# Side-chain changes in a minibinder against chorismate mutase

The target is a bacterial chorismate mutase, the enzyme that converts chorismate to prephenate. The site combines a helical face, a strand and nearby loops, including the C-terminal tail of the chain shown.

Target sequence: MLFGIRGATTVVANTQEQILAETKKLLQALFTANGIDIASPEHTLVSIIFTTTPDLNAEFPAKAARLLGLTQVPLLGCVETAVPHGLSLCIRVLIHAYLPEGTKVKHIYLNEAAQLRPDWQA

Starting binder, 93 residues: GLSVNEELAYLIARLLRRAAPAAEVTVFRRRDFLLIFIERNGRTVAFNFDLEEDEGDDGGSVARDFRRFLRANPGIVLSDADRAEFERFLRRH

In silico complex, binder last:
């Protein structure tokens, strides 16, 4: 069954190293949480769409997916809408994947992107 | 045994369970990374520890990432005792 899976993270600086490292961490979390085995991704992963906020232009987040071995999965990179006071230095991901029927999809928010899910109180 | 980074990651999981007792804390270990998922009221936040950091196995990168996580999740507050335990671990390594 086809599912949409969302994720987001932030970097500390607009650098190639930060963009690649944090995108890798986000993808690993998304794949692990949703039981996606990337050893044979062509039959599970349909597409991955990345957005970056306009302050992130040092590297393509999709390169992190290619470095993980996702060379046969369609990847698309876009610039995120520049909403005033929106989260800065942010990478968002939308995954389309085939998962078992009845799957409870897990959306993953790392680093400062966790504020997009502000549900923790002491 | 476990590497220093792995030991610190498991310590962090225990501290998170104490700091967020109403949440479900799940740990996934892989060869090159460790994930902690914290779920409450149908919402999930996650922390991904890179276990293959180049710059030594001293817990420094894991600690930096955990401090960043806590700043991003101000509703998760370590007790003074738990904070002291975390800092003691780092001083030993």
């Amino acid at each position: 069954m086809l599912f949409g899976i969302r994720g987001a993270t932030t970097v500390v600086a607009n650098t190639q190293e930060q963009i690649l490292a944090e995108t890798k961490k986000l993808l690993q979390a998304l794949f692990t949480a949703n039981g996606i085995d990337i050893a044979s991704p062509e039959h599970t992963l349909v597409s991955i769409i990345f957005t970056t906020t306009p302050d992130l232009n040092a590297e393509f987040p999709a390169k992190a997916a290619r470095l993980l071995g996702l060379t046969q999965v369609p990847l698309l990179g876009c610039v995120e809408t520049a909403v005033p006071h929106g989260l800065s230095l942010c990478i968002r991901v939308l995954i389309h994947a085939y998962l078992p029927e009845g799957t409870k999809v897990k959306h993953i928010y790392l680093n400062e992107a966790a504020q997009l899910r502000p549900d923790w109180q002491a | 045994g476990l590497s220093v980074n792995e030991e610190l990651a498991y310590l962090i999981a225990r501290l998170l369970r104490r700091a967020a007792p109403a949440a479900e804390v799940t740990v996934f270990r892989r060869r090159d990374f460790l994930l902690i998922f914290i779920e409450r009221n149908g919402r999930t936040v996650a922390f991904n520890f890179d276990l293959e950091e180049d710059e030594g196995d001293d817990g420094g990168s894991v600690a930096r990432d955990f401090r960043r996580f806590l700043r991003a999740n101000p509703g998760i507050v370590l007790s003074d005792a738990d904070r002291a335990e975390f800092e003691r671990f780092l001083r030993r390594h």

All structures and changes in binding described here are computed, not measured. Each mutant is made from the baseline, the best design so far, and compared with it.

## V to A at position 45

V to A at position 45 is a probable large improvement in predicted binding. The valine, on the binder's third strand, lies against target W120, whereas alanine only grazes target R117. Binder R43 no longer sits close to R117, and binder E39 gains a salt bridge to target K104, so the benefit may lie in better-placed charges. This mutant becomes the baseline.

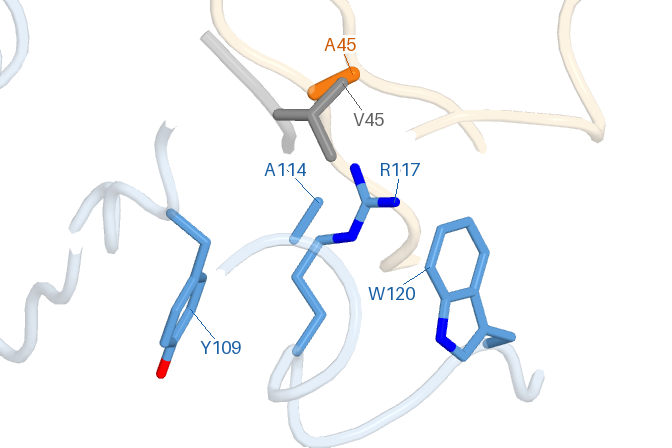
V to A at position 45, with the old side chain gray, the new one orange, and target Y109, A114, R117 and W120 blue. In every panel, a dashed line is a polar contact in that particular model; a bond that most other predictions lack is treated as absent in the text.

## F to H at position 37

F to H at position 37 is expected to leave affinity about intact. On the second strand, phenylalanine rests on target K106 and I108. In a shifted pose, histidine keeps K106 and trades I108 for a hydrogen bond to the target's H107 backbone, apparently an even exchange. The baseline stays.

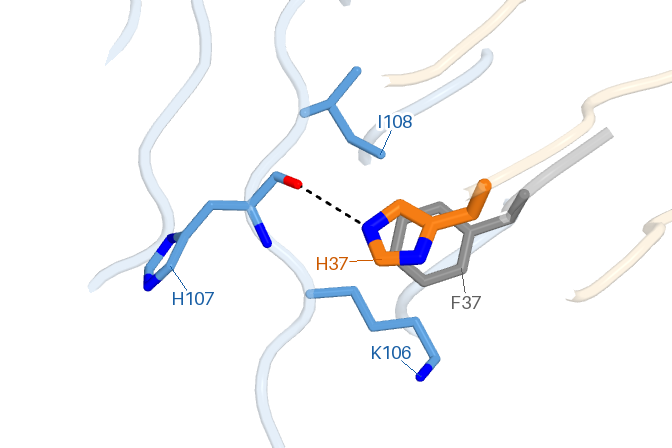
F to H at position 37, with target K106, H107 and I108.

## L to M at position 35

The model suggests that L to M at position 35 lowers affinity. This second-strand leucine sits against A29 and T32 of the target helix. Methionine keeps both and reaches target Q28, but the pose moves and binder F28 and F33 lose some helix packing. The longer chain may unsettle its neighbours.

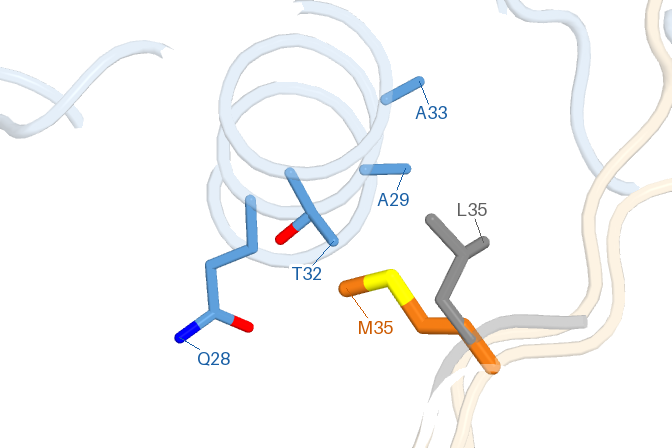
L to M at position 35, with target Q28, A29, T32 and A33.

## L to A at position 35

With L to A at position 35, the predicted hold is much looser than the baseline's. No reliable pose emerges, so new contacts cannot be read. A methyl group is presumably too small to cover target A29 and T32 as leucine does.

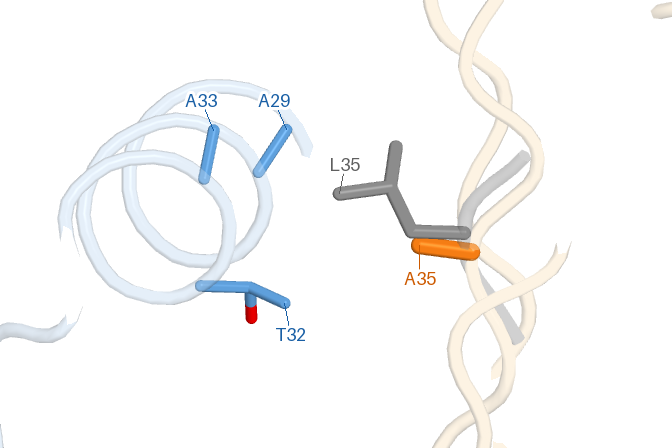
L to A at position 35, with target A29, T32 and A33.

## D to W at position 65

D to W at position 65 is a probable impairment of predicted binding. The aspartate, on the binder's second helix, only skims target K25 in the baseline, and tryptophan finds no lasting partner. Losing a negative charge near that lysine may be the cost.

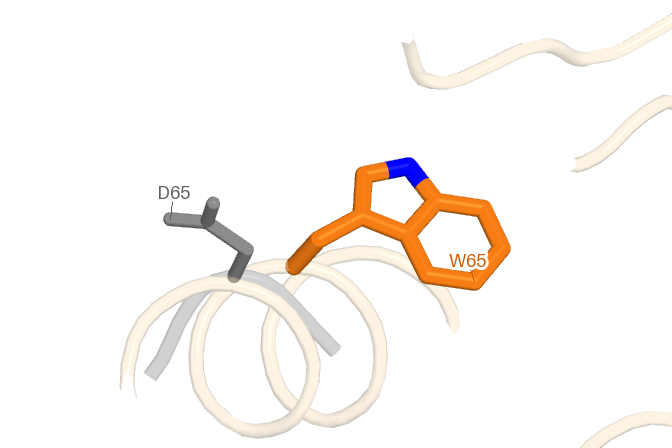
D to W at position 65, with the old binder laid onto the new pose and no target residue close enough to draw.

## F to L at position 33

F to L at position 33 is expected to lower affinity sharply. The second-strand phenylalanine lies across target Q28 and T32, and with leucine the binder cannot be placed with confidence. Hydrophobicity alone seems insufficient here.

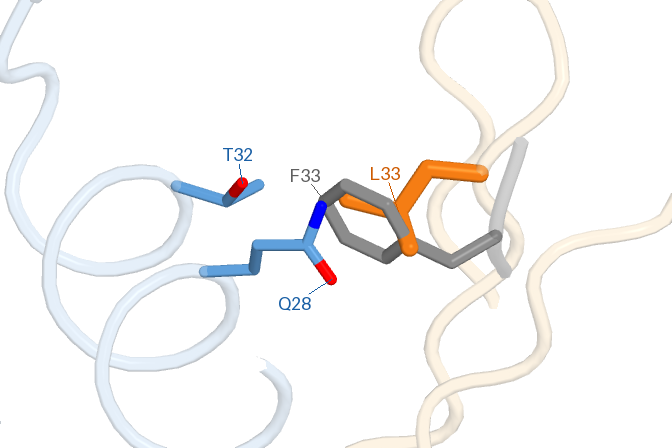
F to L at position 33, with target Q28 and T32.

## I to L at position 38

The model suggests that I to L at position 38 raises affinity. Isoleucine on the second strand makes no consistent target contact, while leucine meets target W120, probably because branching farther from the backbone brings it against the indole. Binder R40 also gains a hydrogen bond to the target's A122 backbone, and binder R43 settles against target P118. The mutation is carried forward.

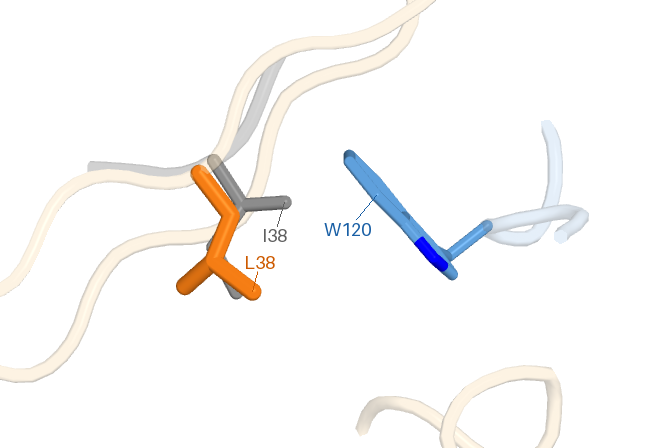
I to L at position 38, with target W120.

## F to G at position 37

Against the new baseline, F to G at position 37 loosens the predicted hold. Glycine gives up the packing on target K106 and I108 and, unlike histidine, offers no contact in return. Its flexibility may also weaken the strand.

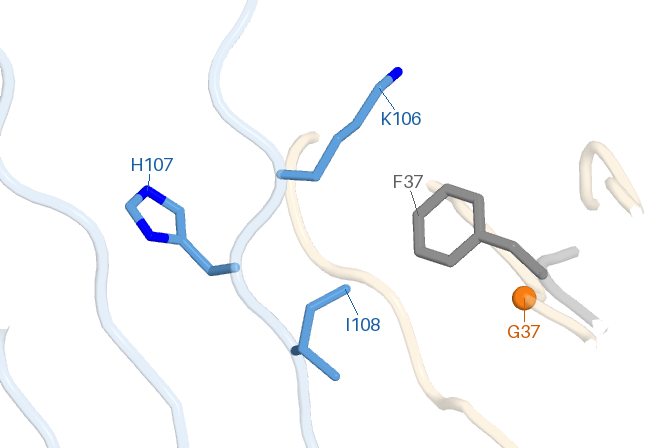
F to G at position 37, with target K106, H107 and I108.

## E to R at position 39

E to R at position 39 is a probable setback for predicted binding. The second-strand glutamate forms salt bridges with target K104 and K106. Arginine instead puts a positive charge beside K106, likely turning attraction into repulsion.

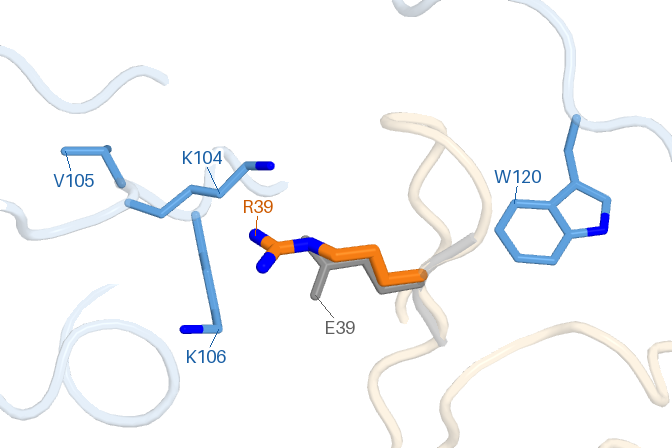
E to R at position 39, with target K104, V105, K106 and W120.

## A to W at position 23

A to W at position 23 is expected to leave affinity roughly unchanged. The loop alanine touches target W120, but tryptophan makes no stable contact, and binder L38 and R40 lose W120 too. Gains by binder R68 at target T10 and E112 may compensate. The baseline keeps alanine.

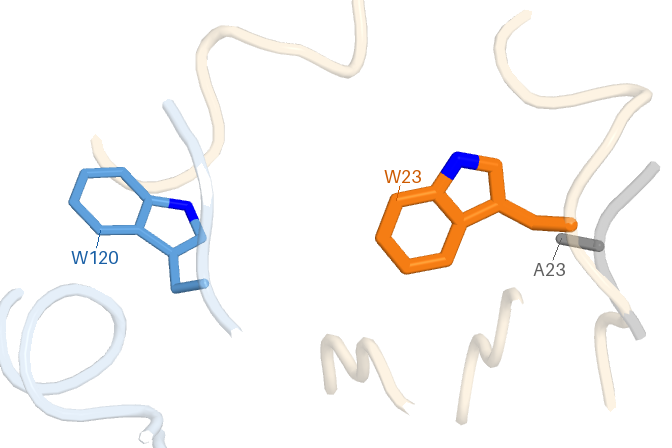
A to W at position 23, with target W120.

## F to D at position 28

The model suggests that F to D at position 28 leaves affinity far lower. This first-strand ring covers target T32 and A33. Aspartate reaches only T32, the pose shifts, and binder E39 loses its bridge to target K104. A short carboxylate probably suits this uncharged patch poorly.

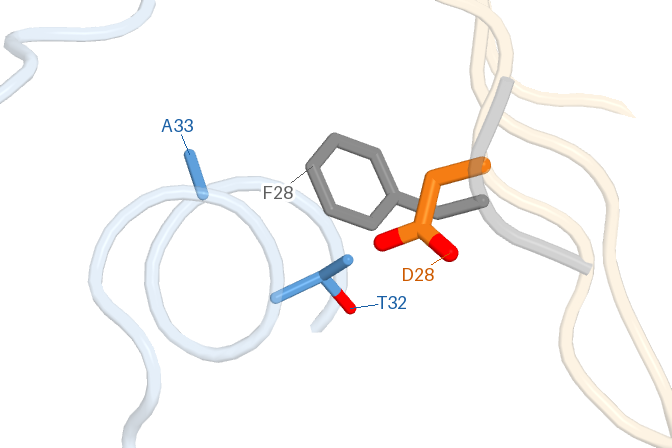
F to D at position 28, with target T32 and A33.

## F to H at position 28

With F to H at position 28, the modelled grip is looser than the baseline's. Histidine also keeps target T32 and loses A33. The penalty is smaller than for aspartate, suggesting that a polar ring partly replaces a nonpolar one.

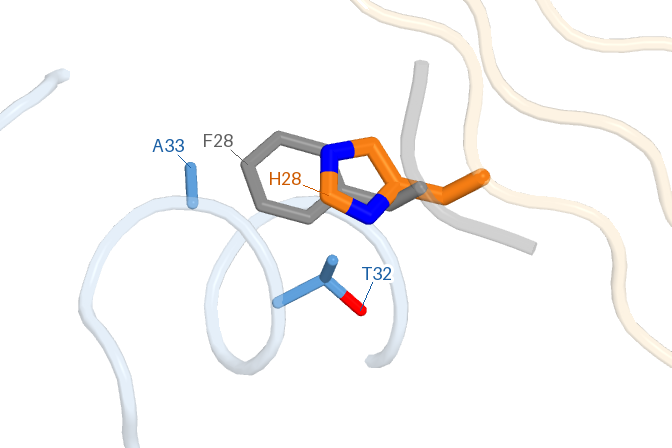
F to H at position 28, with target T32 and A33.

## D to W at position 32

D to W at position 32 probably impairs predicted binding. The loop aspartate brushes target K24 and Q28, and tryptophan establishes no firm contact. A weak attraction to the lysine may be lost, though such marginal contacts explain little.

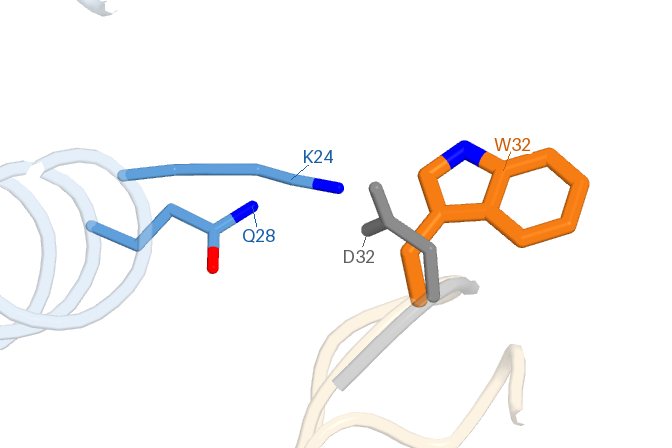
D to W at position 32, with target K24 and Q28.

## L to R at position 35

L to R at position 35 is expected to reduce affinity greatly. The mutant has no dependable pose. Leucine's seat on target A29 and T32 is plausibly too snug and nonpolar for a long, charged side chain.

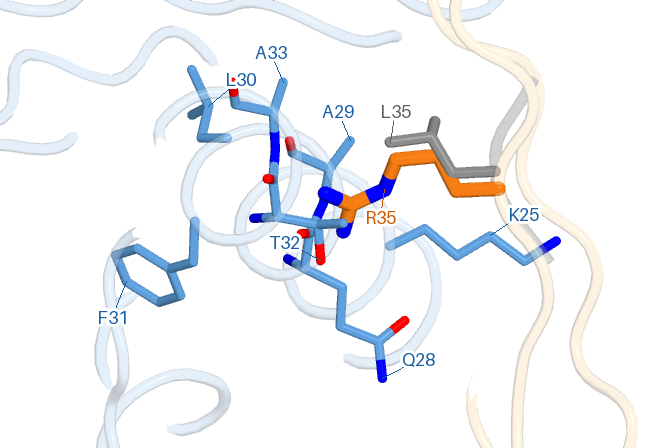
L to R at position 35, laid onto the earlier design's pose, with target residues including Q28, A29, T32 and A33.

## R to Q at position 68

The model suggests that R to Q at position 68 leaves affinity much lower. From the second helix, arginine hydrogen-bonds to target T10, leans on N111 and forms a salt bridge with E112. Glutamine sustains none of this, presumably lacking both the reach and the charge.

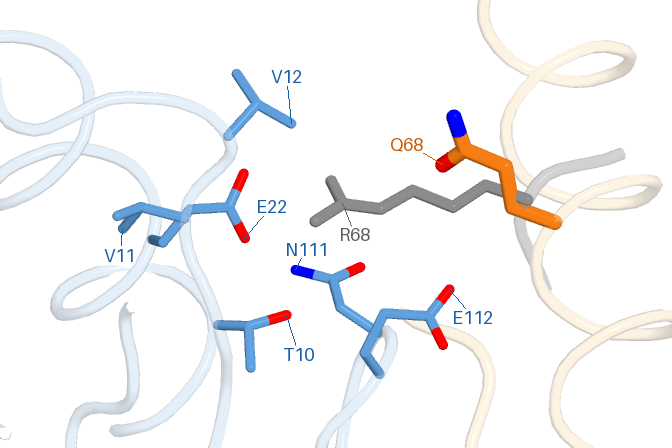
R to Q at position 68, with target residues including T10, E22, N111 and E112.

## F to W at position 33

Judged against the baseline, F to W at position 33 gives a far looser predicted hold. Tryptophan still meets target Q28 and T32, but binder L35 loses T32. The larger ring may crowd its neighbour, although the contacts hardly account for so large a drop.

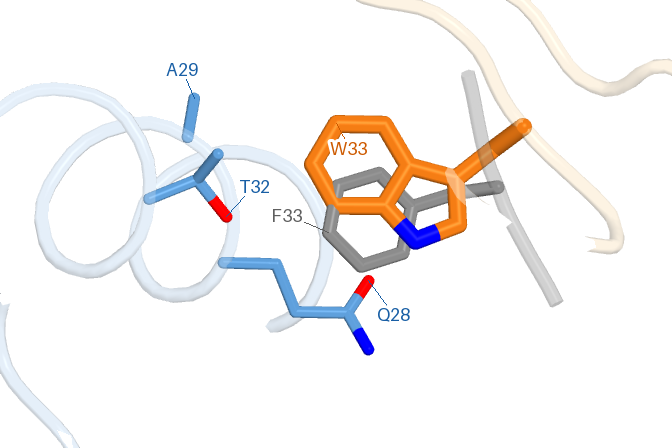
F to W at position 33, with target Q28, A29 and T32.

## F to A at position 47

F to A at position 47 is a probable large gain in predicted binding. Either side chain on the third strand only grazes target L110, so the effect looks indirect. Binder L35 now reaches target A33, and binder R68 adds a hydrogen bond to the target's T10 backbone and a salt bridge to its E22, although binder E39 loses its bridge to target K106. Removing bulk may let the binder seat better. This mutant becomes the baseline.

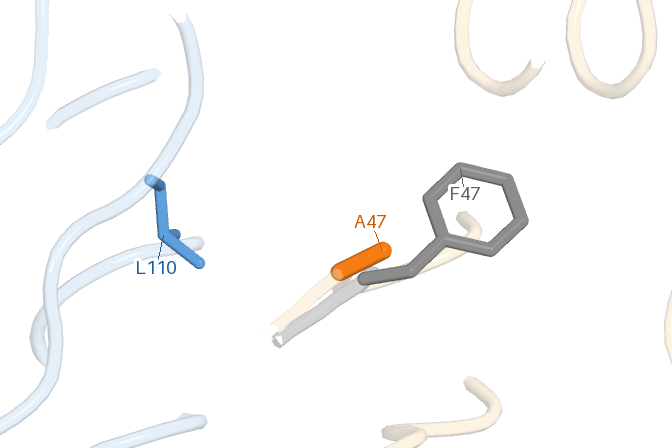
F to A at position 47, with target L110.

## F to T at position 33

F to T at position 33 is expected to weaken affinity severely. Threonine loses target T32 and scarcely reaches Q28, while binder F28 and L35 both come off target A33. With leucine and tryptophan also disfavored, the site appears to need phenylalanine's particular size and shape.

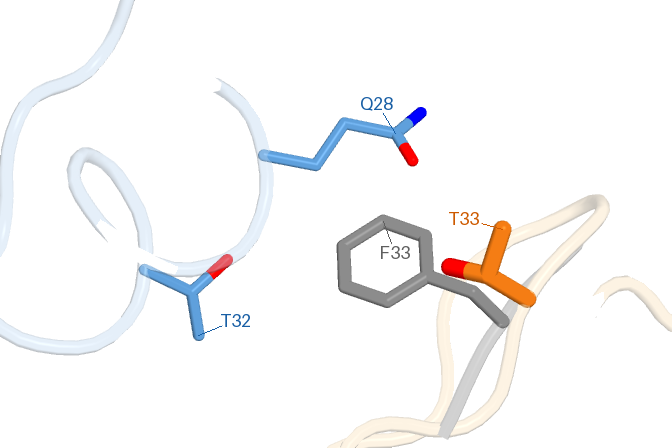
F to T at position 33, with target Q28 and T32.

## A to T at position 46

The model suggests that A to T at position 46 leaves affinity far below the baseline's. The third-strand alanine sits on target I108. Threonine keeps that contact and adds target L110, but binder N48 loses its hydrogen bond to target Q28. A branched, polar group may be a poor fit in this close, nonpolar spot.

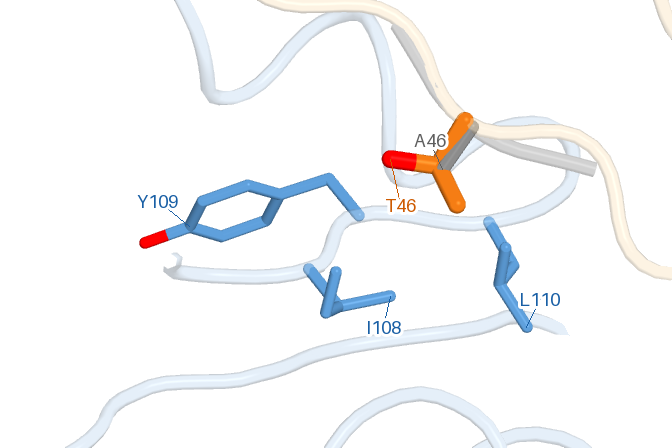
A to T at position 46, with target I108, Y109 and L110.

## The final design and what the target wants

The best design combines V to A at position 45, I to L at position 38 and F to A at position 47. It is predicted to bind far better than the start, with a confidently modelled interface.

Final sequence: GLSVNEELAYLIARLLRRAAPAAEVTVFRRRDFLLIFLERNGRTAAANFDLEEDEGDDGGSVARDFRRFLRANPGIVLSDADRAEFERFLRRH

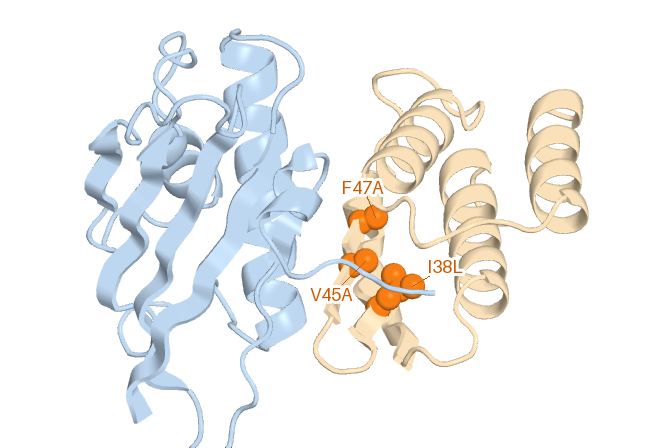
The final complex, with the target pale blue, the binder pale orange and the side chains that differ from the start as orange spheres.

Against the target helix from Q28 to A33, the predictions favor a closely fitted nonpolar surface: phenylalanine at binder positions 28 and 33 and leucine at 35. Binder position 37 takes a ring, either phenylalanine or histidine, against target K106. Leucine at 38 joins binder A23, R40, R43 and I76 around target W120.

Around this packing, they favor complementary charge: arginine at 68 for target E22 and E112, glutamate at 39 for target K104, and aspartates at 32 and 65 near target K24 and K25. On the binder's third strand, they favor alanine at 45, 46 and 47.

The changes to avoid, by these predictions, are extra bulk on that stretch of strand, glycine at 37, loss or reversal of the matched charges, and any polar or reshaped replacement at 28, 33 or 35, even one that looks conservative.